The binder covers a surface of acylphosphatase from Mesorhizobium japonicum made of a glycine-rich loop, the helix that follows it, and neighboring strands and loops. Several arginines lie there among exposed backbone groups and nonpolar side chains.

Target sequence: MNDRKRAVQARVYGRVQGVGYRIWTRSEAAGLGLVGWVRNERDGSVTAWLAGADAAVSAMIERLRQGPAGASVSRVEVEEIETWTAPGDFRIVA

The starting design is a 93-residue minibinder that meets this surface with its second and third helices.

Starting sequence: MMDVTLFDESHLPVSRAEVRRRMLAQFERVLAELERRGVSEEDLDRFRFRFKNLLDAVQYLLANGPQSPESGDFKAIAREEREFRAFIRRLLR

This is the structural model for those sequences.
Amino acid sequence: MNDRKRAVQARVYGRVQGVGYRIWTRSEAAGLGLVGWVRNERDGSVTAWLAGADAAVSAMIERLRQGPAGASVSRVEVEEIETWTAPGDFRIVA
Amino acid sequence: MMDVTLFDESHLPVSRAEVRRRMLAQFERVLAELERRGVSEEDLDRFRFRFKNLLDAVQYLLANGPQSPESGDFKAIAREEREFRAFIRRLLR
């Protein structure tokens, strides 16, 4: 390959706010060469938008299911994104 | 003009506990001013939510190893703090 480029939006449920999930997510995603963003939602969930090499995106999804120490992830919902423009970095969004 | 800075590079050599105390003190000062100005309950809830998120990120940053203003984690938090300050200033207009 030609590593296939891929984008997903993941919604992470559980005890995932107040445990450093967003900063941990940015650090992990940057280490995998991914771009995108992560945001806390008002319902207590976390949303991560991820783009990059297919293998890196898949690895990041598995990391999100684990989360940092202190997190308790109950569910991760993943949606494939068909049309997208890559942002320049990985950001934490308020 | 009110200083609404909640966290910046001057906090890096200060202990994690002291950073938390300073951030909470500043949060209380800003909250009191927003309440005095009659800011809507919806905007007060957004203010509290964004503060909680920033505090969590800062506490995680400080707990997880040596930090410098040049680290990616610090830069991400500094950006979040700048955007939060802009939000607060809009409410104070």
């Amino acid at each position: 390959m030609n590593d296939r480029k891929r984008a997903v939006q993941a919604r992470v449920y559980g005890r995932v706010q107040g445990v450093g999930y967003r900063i941990w997510t940015r650090s992990e995603a940057a280490g995998l060469g991914l771009v995108g963003w992560v945001r806390n939602e008002r319902d207590g969930s976390v949303t991560a938008w991820l783009a990059g090499a297919d293998a890196a995106v898949s690895a990041m999804i598995e990391r999100l299911r684990q989360g940092p120490a202190g997190a308790s992830v109950s569910r991760v919902e993943v949606e494939e994104i068909e049309t997208w423009t890559a942002p320049g970095d990985f950001r934490i969004v308020a | 003009m009110m200083d609404v800075t909640l966290f910046d590079e001057s906090h890096l050599p200060v202990s994690r506990a002291e950073v938390r105390r300073r951030m909470l003190a500043q949060f209380e000062r800003v909250l009191a001013e927003l309440e005095r100005r009659g800011v809507s309950e919806e905007d007060l809830d957004r203010f509290r939510f964004r503060f909680k998120n920033l505090l969590d990120a800062v506490q995680y940053l400080l707990a997880n190893g040596p930090q410098s203003p040049e680290s990616g984690d610090f830069k991400a938090i500094a950006r979040e703090e700048r955007e939060f300050r802009a939000f607060i200033r809009r409410l104070l207009r």

Every structure and binding verdict here is a prediction from a modeled interface, not a measurement. Each trial makes one or more replacements in the incumbent, the best design so far.

## Trial 1: R89N

Relative to the incumbent, R89N is predicted to bind about the same. Neither arginine nor asparagine makes a stable target contact from this position in binder helix 3, so the starting design stays.

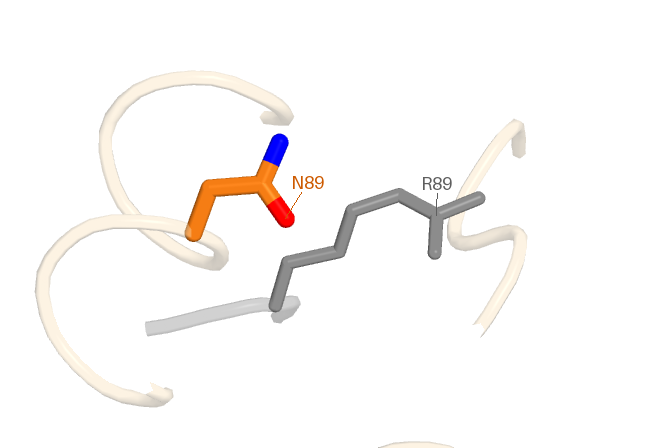
R89N has no target residue near enough to draw; close-ups show the old side chain in gray, the new in orange and target residues in blue. Here and below, any dashes link polar atoms that lie close in one sampled model; the text goes by what most predictions agree on, which may be fewer bonds.

## Trial 2: L54Y

The L54Y variant's modeled grip is about as tight as before. Tyrosine, like leucine, only grazes target Arg22 from binder helix 2. Elsewhere, binder Asp56 gains a hydrogen bond to the backbone of target Gly18, while binder Ala76 loses contact with target Ile92. The replacement is dropped.

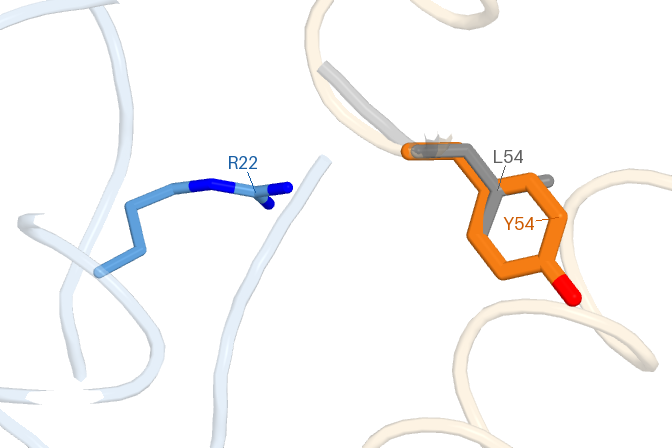
L54Y is shown with target Arg22.

## Trial 3: L6F

Versus the incumbent, L6F is computed to bind better. Neither side chain engages the target steadily from this binder loop, so the contacts do not explain the gain. Phe6 is carried forward.

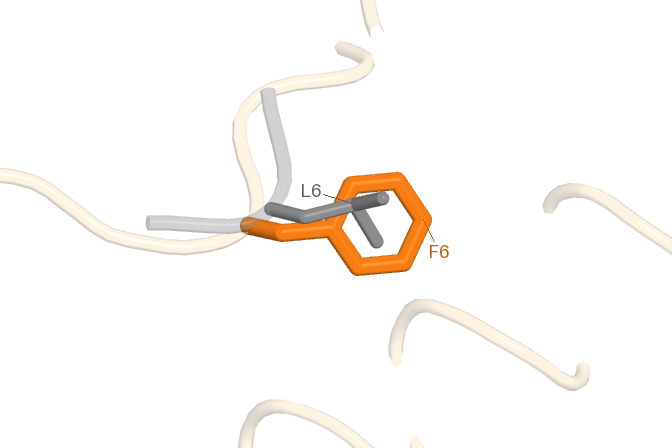
L6F is shown with no target residue close enough to draw.

## Trial 4: A57D

Consider A57D, which is predicted to help binding. Ala57, in binder helix 2, rests against target Ile23. Aspartate keeps that contact and adds a salt bridge to target Arg22. Binder Asn53 also settles against that arginine, and binder Glu83 pairs with target Arg91. A short acidic side chain beside a positive charge plausibly accounts for the gain, and Asp57 joins the incumbent.

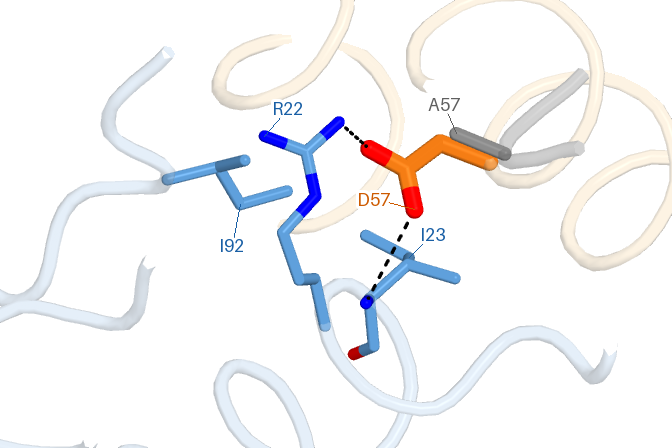
A57D is shown with target Arg22, Ile23 and Ile92.

## Trial 5: D45G, D73L and A76T

Taken together, D45G, D73L and A76T appear to strongly disfavor binding in the model. In binder helix 3, Leu73 still touches target Ile23 but cannot keep aspartate's salt bridge to target Arg26, while Thr76 hydrogen-bonds to that arginine where alanine lay against it. In binder helix 2, Gly45 makes a backbone hydrogen bond to target Arg42, which aspartate only brushed.

Binder Tyr60 gains contact with target Val19, but binder Asp56 loses its hydrogen bonds to the target backbone at Gly18, Val19 and Gly20. The polar losses probably outweigh the gains, though no single replacement can be blamed. None is kept.

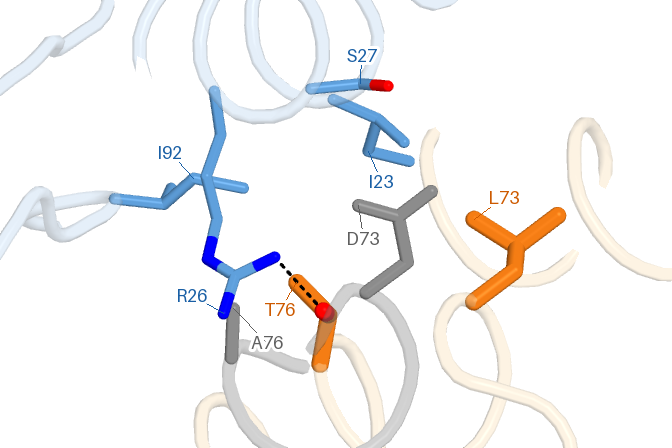
D73L and A76T are shown with target Ile23, Arg26, Ser27 and Ile92.

## Trial 6: V14L, R46E and A78M

Relative to the incumbent, the combination of V14L, R46E and A78M is expected to bind better. Arg46, in binder helix 2, only skims the like-charged target Arg42, whereas glutamate forms a salt bridge with it. Binder positions 14, in a loop, and 78, in helix 3, have no lasting target contact before or after. The charge reversal is a plausible contributor, but it is not tested alone. All three replacements are carried forward.

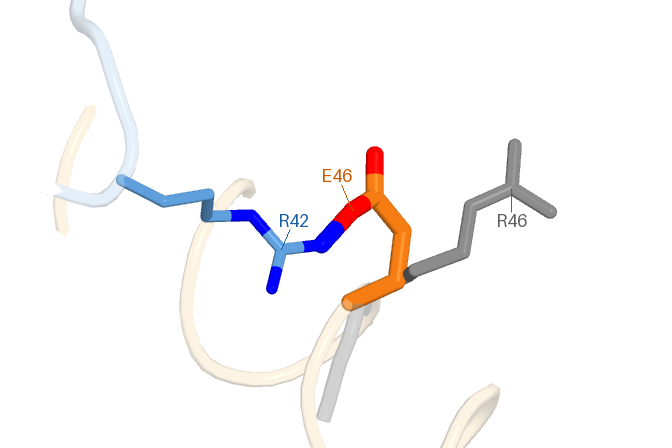
R46E is shown with target Arg42.

## Trial 7: A25E, N53D and D57E

With A25E, N53D and D57E, the predicted grip is far looser than before. Binder Asp53 trades asparagine's backbone hydrogen bond to target Arg22 for a salt bridge. Binder Glu57 still pairs with that arginine, but loses the packing and hydrogen bond that the incumbent's aspartate makes with target Ile23 and its backbone. Binder Asp56 also loses its bond to target Gly18, while position 25, in binder helix 1, stays out of contact.

Extra charge pairing seems a poor substitute for well-placed hydrogen bonds, although the replacements cannot be judged separately. The incumbent stands.

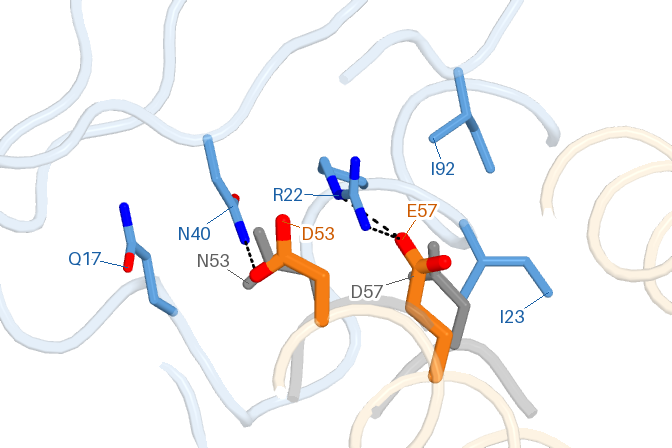
D57E and N53D are shown with target residues including Arg22, Ile23 and Asn40.

## Trial 8: D57L, D73E and R79E

Versus the incumbent, the variant with D57L, D73E and R79E is modeled to bind much worse. Binder Leu57 lies against target Arg22, Ile23 and Ile92, but its nonpolar side chain offers no salt bridge or hydrogen bond. Binder Glu73 loses the bridge to target Arg26. In binder helix 3, Arg79 pairs with target Asp89 while sitting near the like-charged target Arg91, and glutamate simply swaps which neighbor attracts and which repels.

Binder Asp56 again loses its backbone partners as binder Tyr60 gains contact with target Val19. Any of the polar losses could contribute, and the set is discarded.

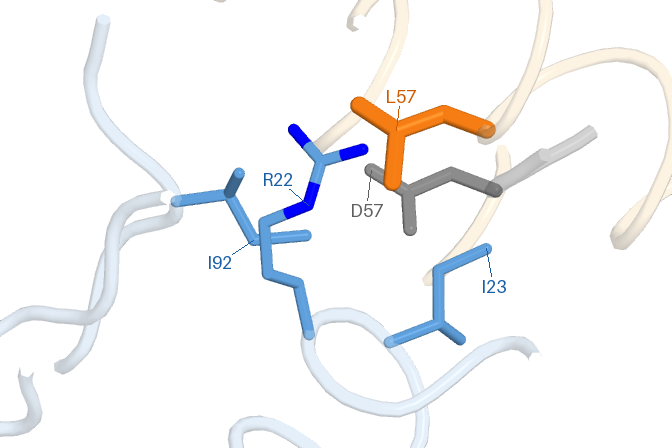
D57L is shown with target Arg22, Ile23 and Ile92.

## Trial 9: F49G

Consider F49G, which is predicted to hurt binding badly. The ring of Phe49, in binder helix 2, lies across target Asn40, Glu41 and Arg42, and glycine leaves that patch uncovered. Binder Glu46 also loses its salt bridge, and binder Asp57 its packing against target Arg22. Lost surface contact is the likely cause, perhaps compounded by glycine's tendency to loosen helices. Phe49 stays.

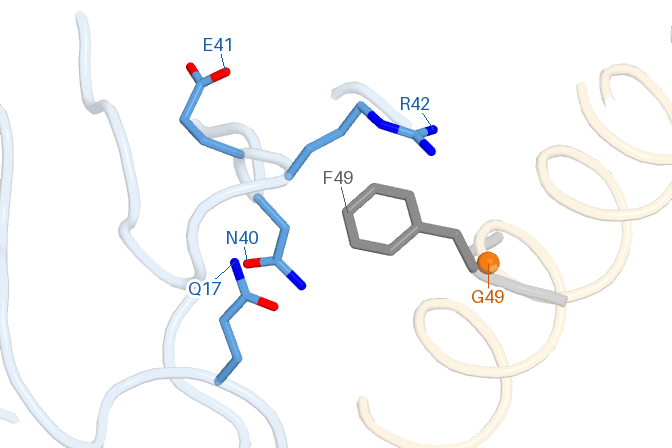
F49G is shown with target Gln17, Asn40, Glu41 and Arg42.

## Trial 10: D56V, Y60Q and R79Y

As a group, D56V, Y60Q and R79Y appear to disfavor predicted binding heavily. In binder helix 2, Val56 still touches target Gly18, but its side chain cannot hydrogen-bond to the loop backbone. Binder Gln60 keeps tyrosine's contacts with target Gly20 and Ile23 but misses Trp24 and Pro68. Binder Asp57 loses its hold on target Ile23 and its packing against Arg22.

Binder Tyr79 gives up the bridge to target Asp89, hydrogen-bonds to target Arg91 and reaches Val93, while binder Ala76 meets target Ile92. These gains apparently fail to offset the losses, and the incumbent remains.

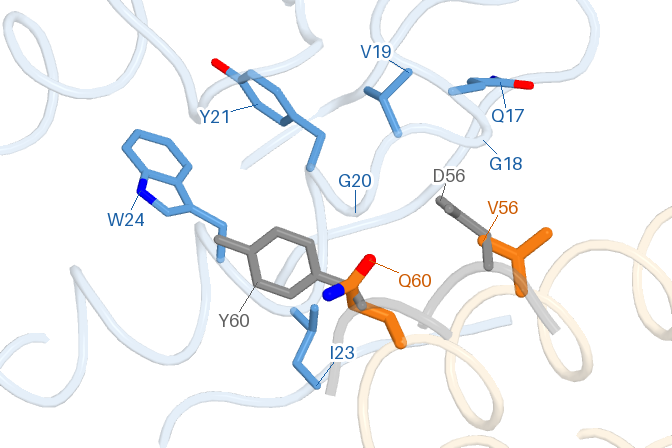
Y60Q and D56V are shown with target residues including Gly18, Val19, Gly20 and Trp24.

## Trial 11: I77Y

Relative to the incumbent, I77Y is expected to bind worse. Ile77, in binder helix 3, makes a nonpolar contact with target Ile23, whereas tyrosine finds no stable partner. Binder Asp57 also loses its packing against target Arg22 and its bond to the Ile23 backbone. The larger ring probably fits poorly here, and Ile77 is retained.

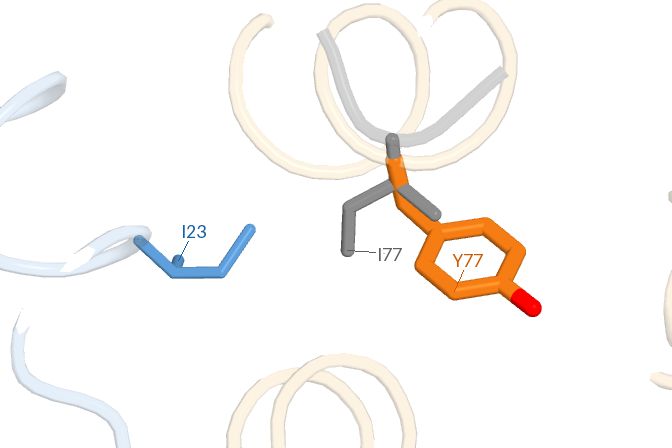
I77Y is shown with target Ile23.

## Trial 12: E46D, N53Q and E80R

With E46D, N53Q and E80R, the computed grip is far looser. The variant cannot be placed reliably on the target, so its contacts are unknown. In the incumbent, Glu46 pairs with target Arg42, Asn53 hydrogen-bonds to target Arg22 and Asn40, and Glu80 reaches from helix 3 to pair with target Arg22. Arginine at binder position 80 could turn attraction into repulsion, but that is only an inference. The set is dropped.

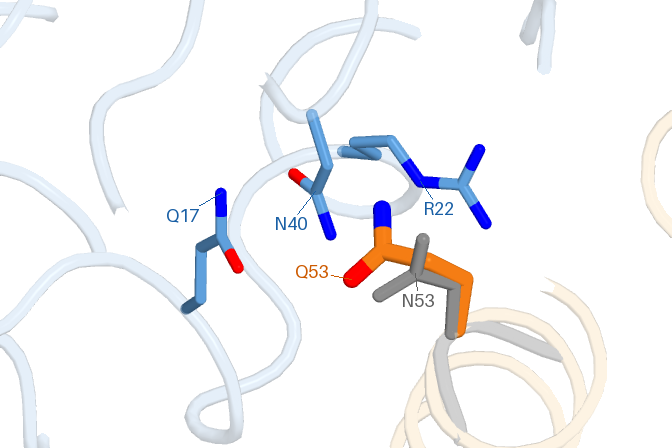
N53Q is shown with target Gln17, Arg22 and Asn40, with the variant laid onto the earlier design's pose.

## Trial 13: D73E

Versus the incumbent, D73E is predicted to bind worse. Binder Glu73 keeps contact with target Ile23, but touches and hydrogen-bonds to target Ser27 instead of pairing with Arg26. Since the charge is unchanged, the extra length probably carries the carboxylate away from its better partner. Asp73 stays.

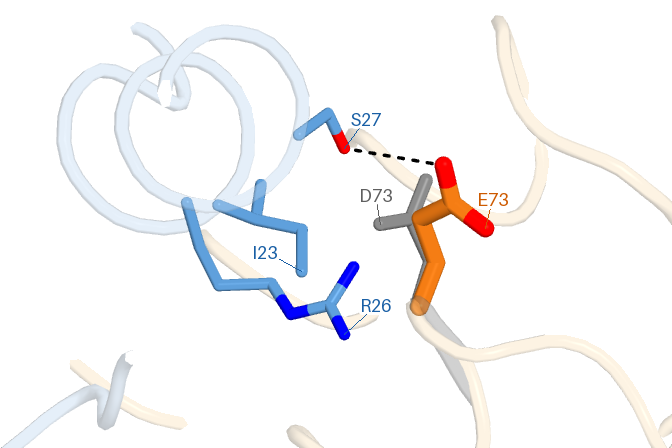
D73E is shown with target Ile23, Arg26 and Ser27.

## Trial 14: E46D

Consider E46D, which leaves predicted binding essentially unchanged. Either acid forms the salt bridge to target Arg42, suggesting that length matters less here than at binder position 73. It also makes E46D an unlikely sole cause of the drop in trial 12. The incumbent keeps Glu46.

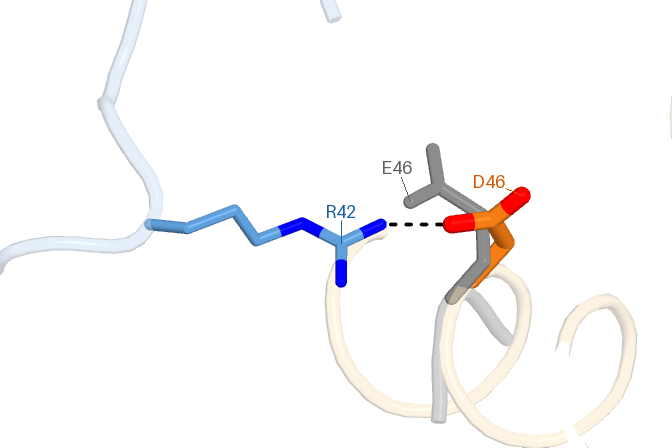
E46D is shown with target Arg42.

## Trial 15: F49V, N53Y and R79S

Taken together, F49V, N53Y and R79S appear to sharply disfavor modeled binding. Binder Val49 only grazes target Arg42, leaving most of phenylalanine's patch bare. Binder Tyr53 keeps asparagine's contacts except the hydrogen bond to target Asn40. Binder Ser79 loses the bridge to target Asp89 and scarcely reaches Arg91. Binder Asp56 and Asp57 also lose bonds to the target backbone at Gly18 and Ile23, respectively. The cost may be shared, and nothing is carried forward.

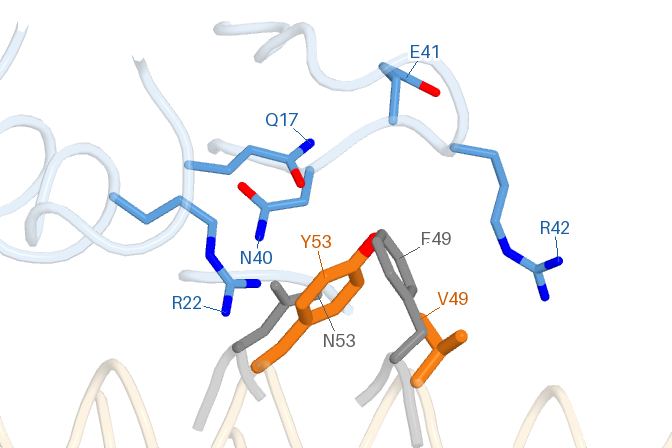
N53Y and F49V are shown with target residues including Arg22, Asn40, Glu41 and Arg42.

## Trial 16: D57Y

Relative to the incumbent, D57Y is expected to bind far worse. No trustworthy bound arrangement emerges, so there are no new contacts to read. Tyrosine removes the charge that pairs with target Arg22 and may be too bulky beside target Ile23. Binder Asp57 is retained.

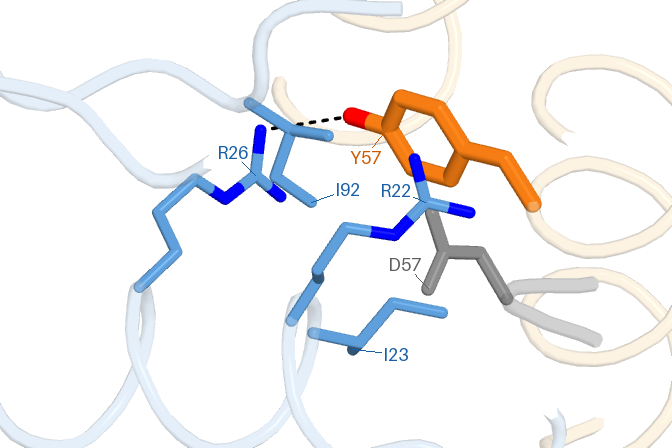
D57Y is shown with target Arg22, Ile23, Arg26 and Ile92.

## Trial 17: D56T

The D56T variant's predicted grip is looser than before. Binder Thr56 touches target Gly18 and Val19 but makes none of aspartate's hydrogen bonds to the loop backbone. Binder Asp57 also loses its packing against target Arg22 and its bond to Ile23. A carboxylate can accept hydrogen bonds from consecutive backbone NH groups, which probably suits this loop better than threonine's hydroxyl. Asp56 stays.

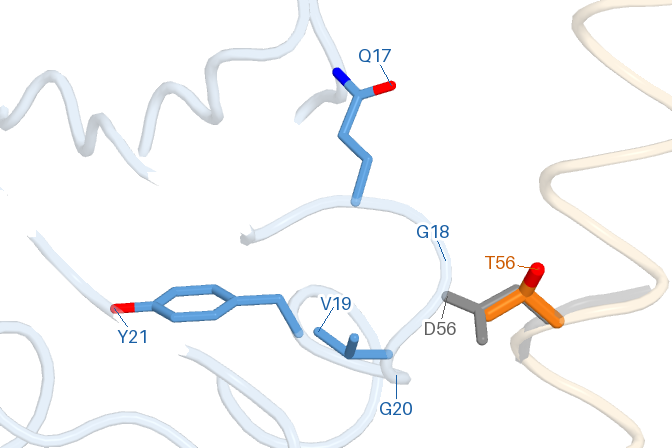
D56T is shown with target Gln17, Gly18, Val19, Gly20 and Tyr21.

## The final design

The best design overall comes from trial 6 and carries L6F, V14L, R46E, A57D and A78M. It is predicted to bind far better than the start, with a confidently modeled interface.

Final sequence: MMDVTFFDESHLPLSRAEVRRRMLAQFERVLAELERRGVSEEDLDEFRFRFKNLLDDVQYLLANGPQSPESGDFKAIMREEREFRAFIRRLLR

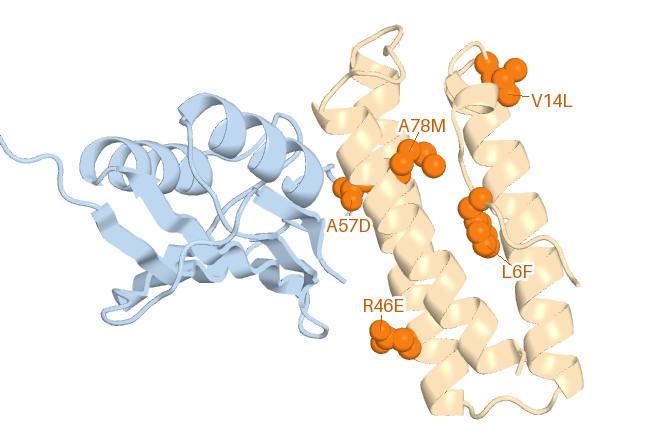
The final complex shows the target in pale blue and the binder in pale orange, with side chains that differ from the start as orange spheres.

## What this target wants

The predictions favor well-placed acids on the binder: Asp56 against the backbone of the target's glycine-rich loop, Asp57 at target Arg22 and Ile23, and Asp73 at target Arg26. Either acid serves at binder position 46, opposite target Arg42. Binder Asn53, Arg79 and Glu80 supply further polar contacts, though none is tested alone.

Around this network, the models favor a broad ring at binder position 49 and a compact nonpolar side chain such as isoleucine at 77. Binder Tyr60 adds aromatic packing whose separate worth is unknown, and Phe6 is favored for reasons the contacts do not reveal.

The predictions argue against stripping the ring from binder position 49, putting tyrosine at 57 or 77, lengthening Asp73, or giving up hydrogen bonds to the target backbone. Negative charge appears to suit this surface best when the side chain's length places it at its partner.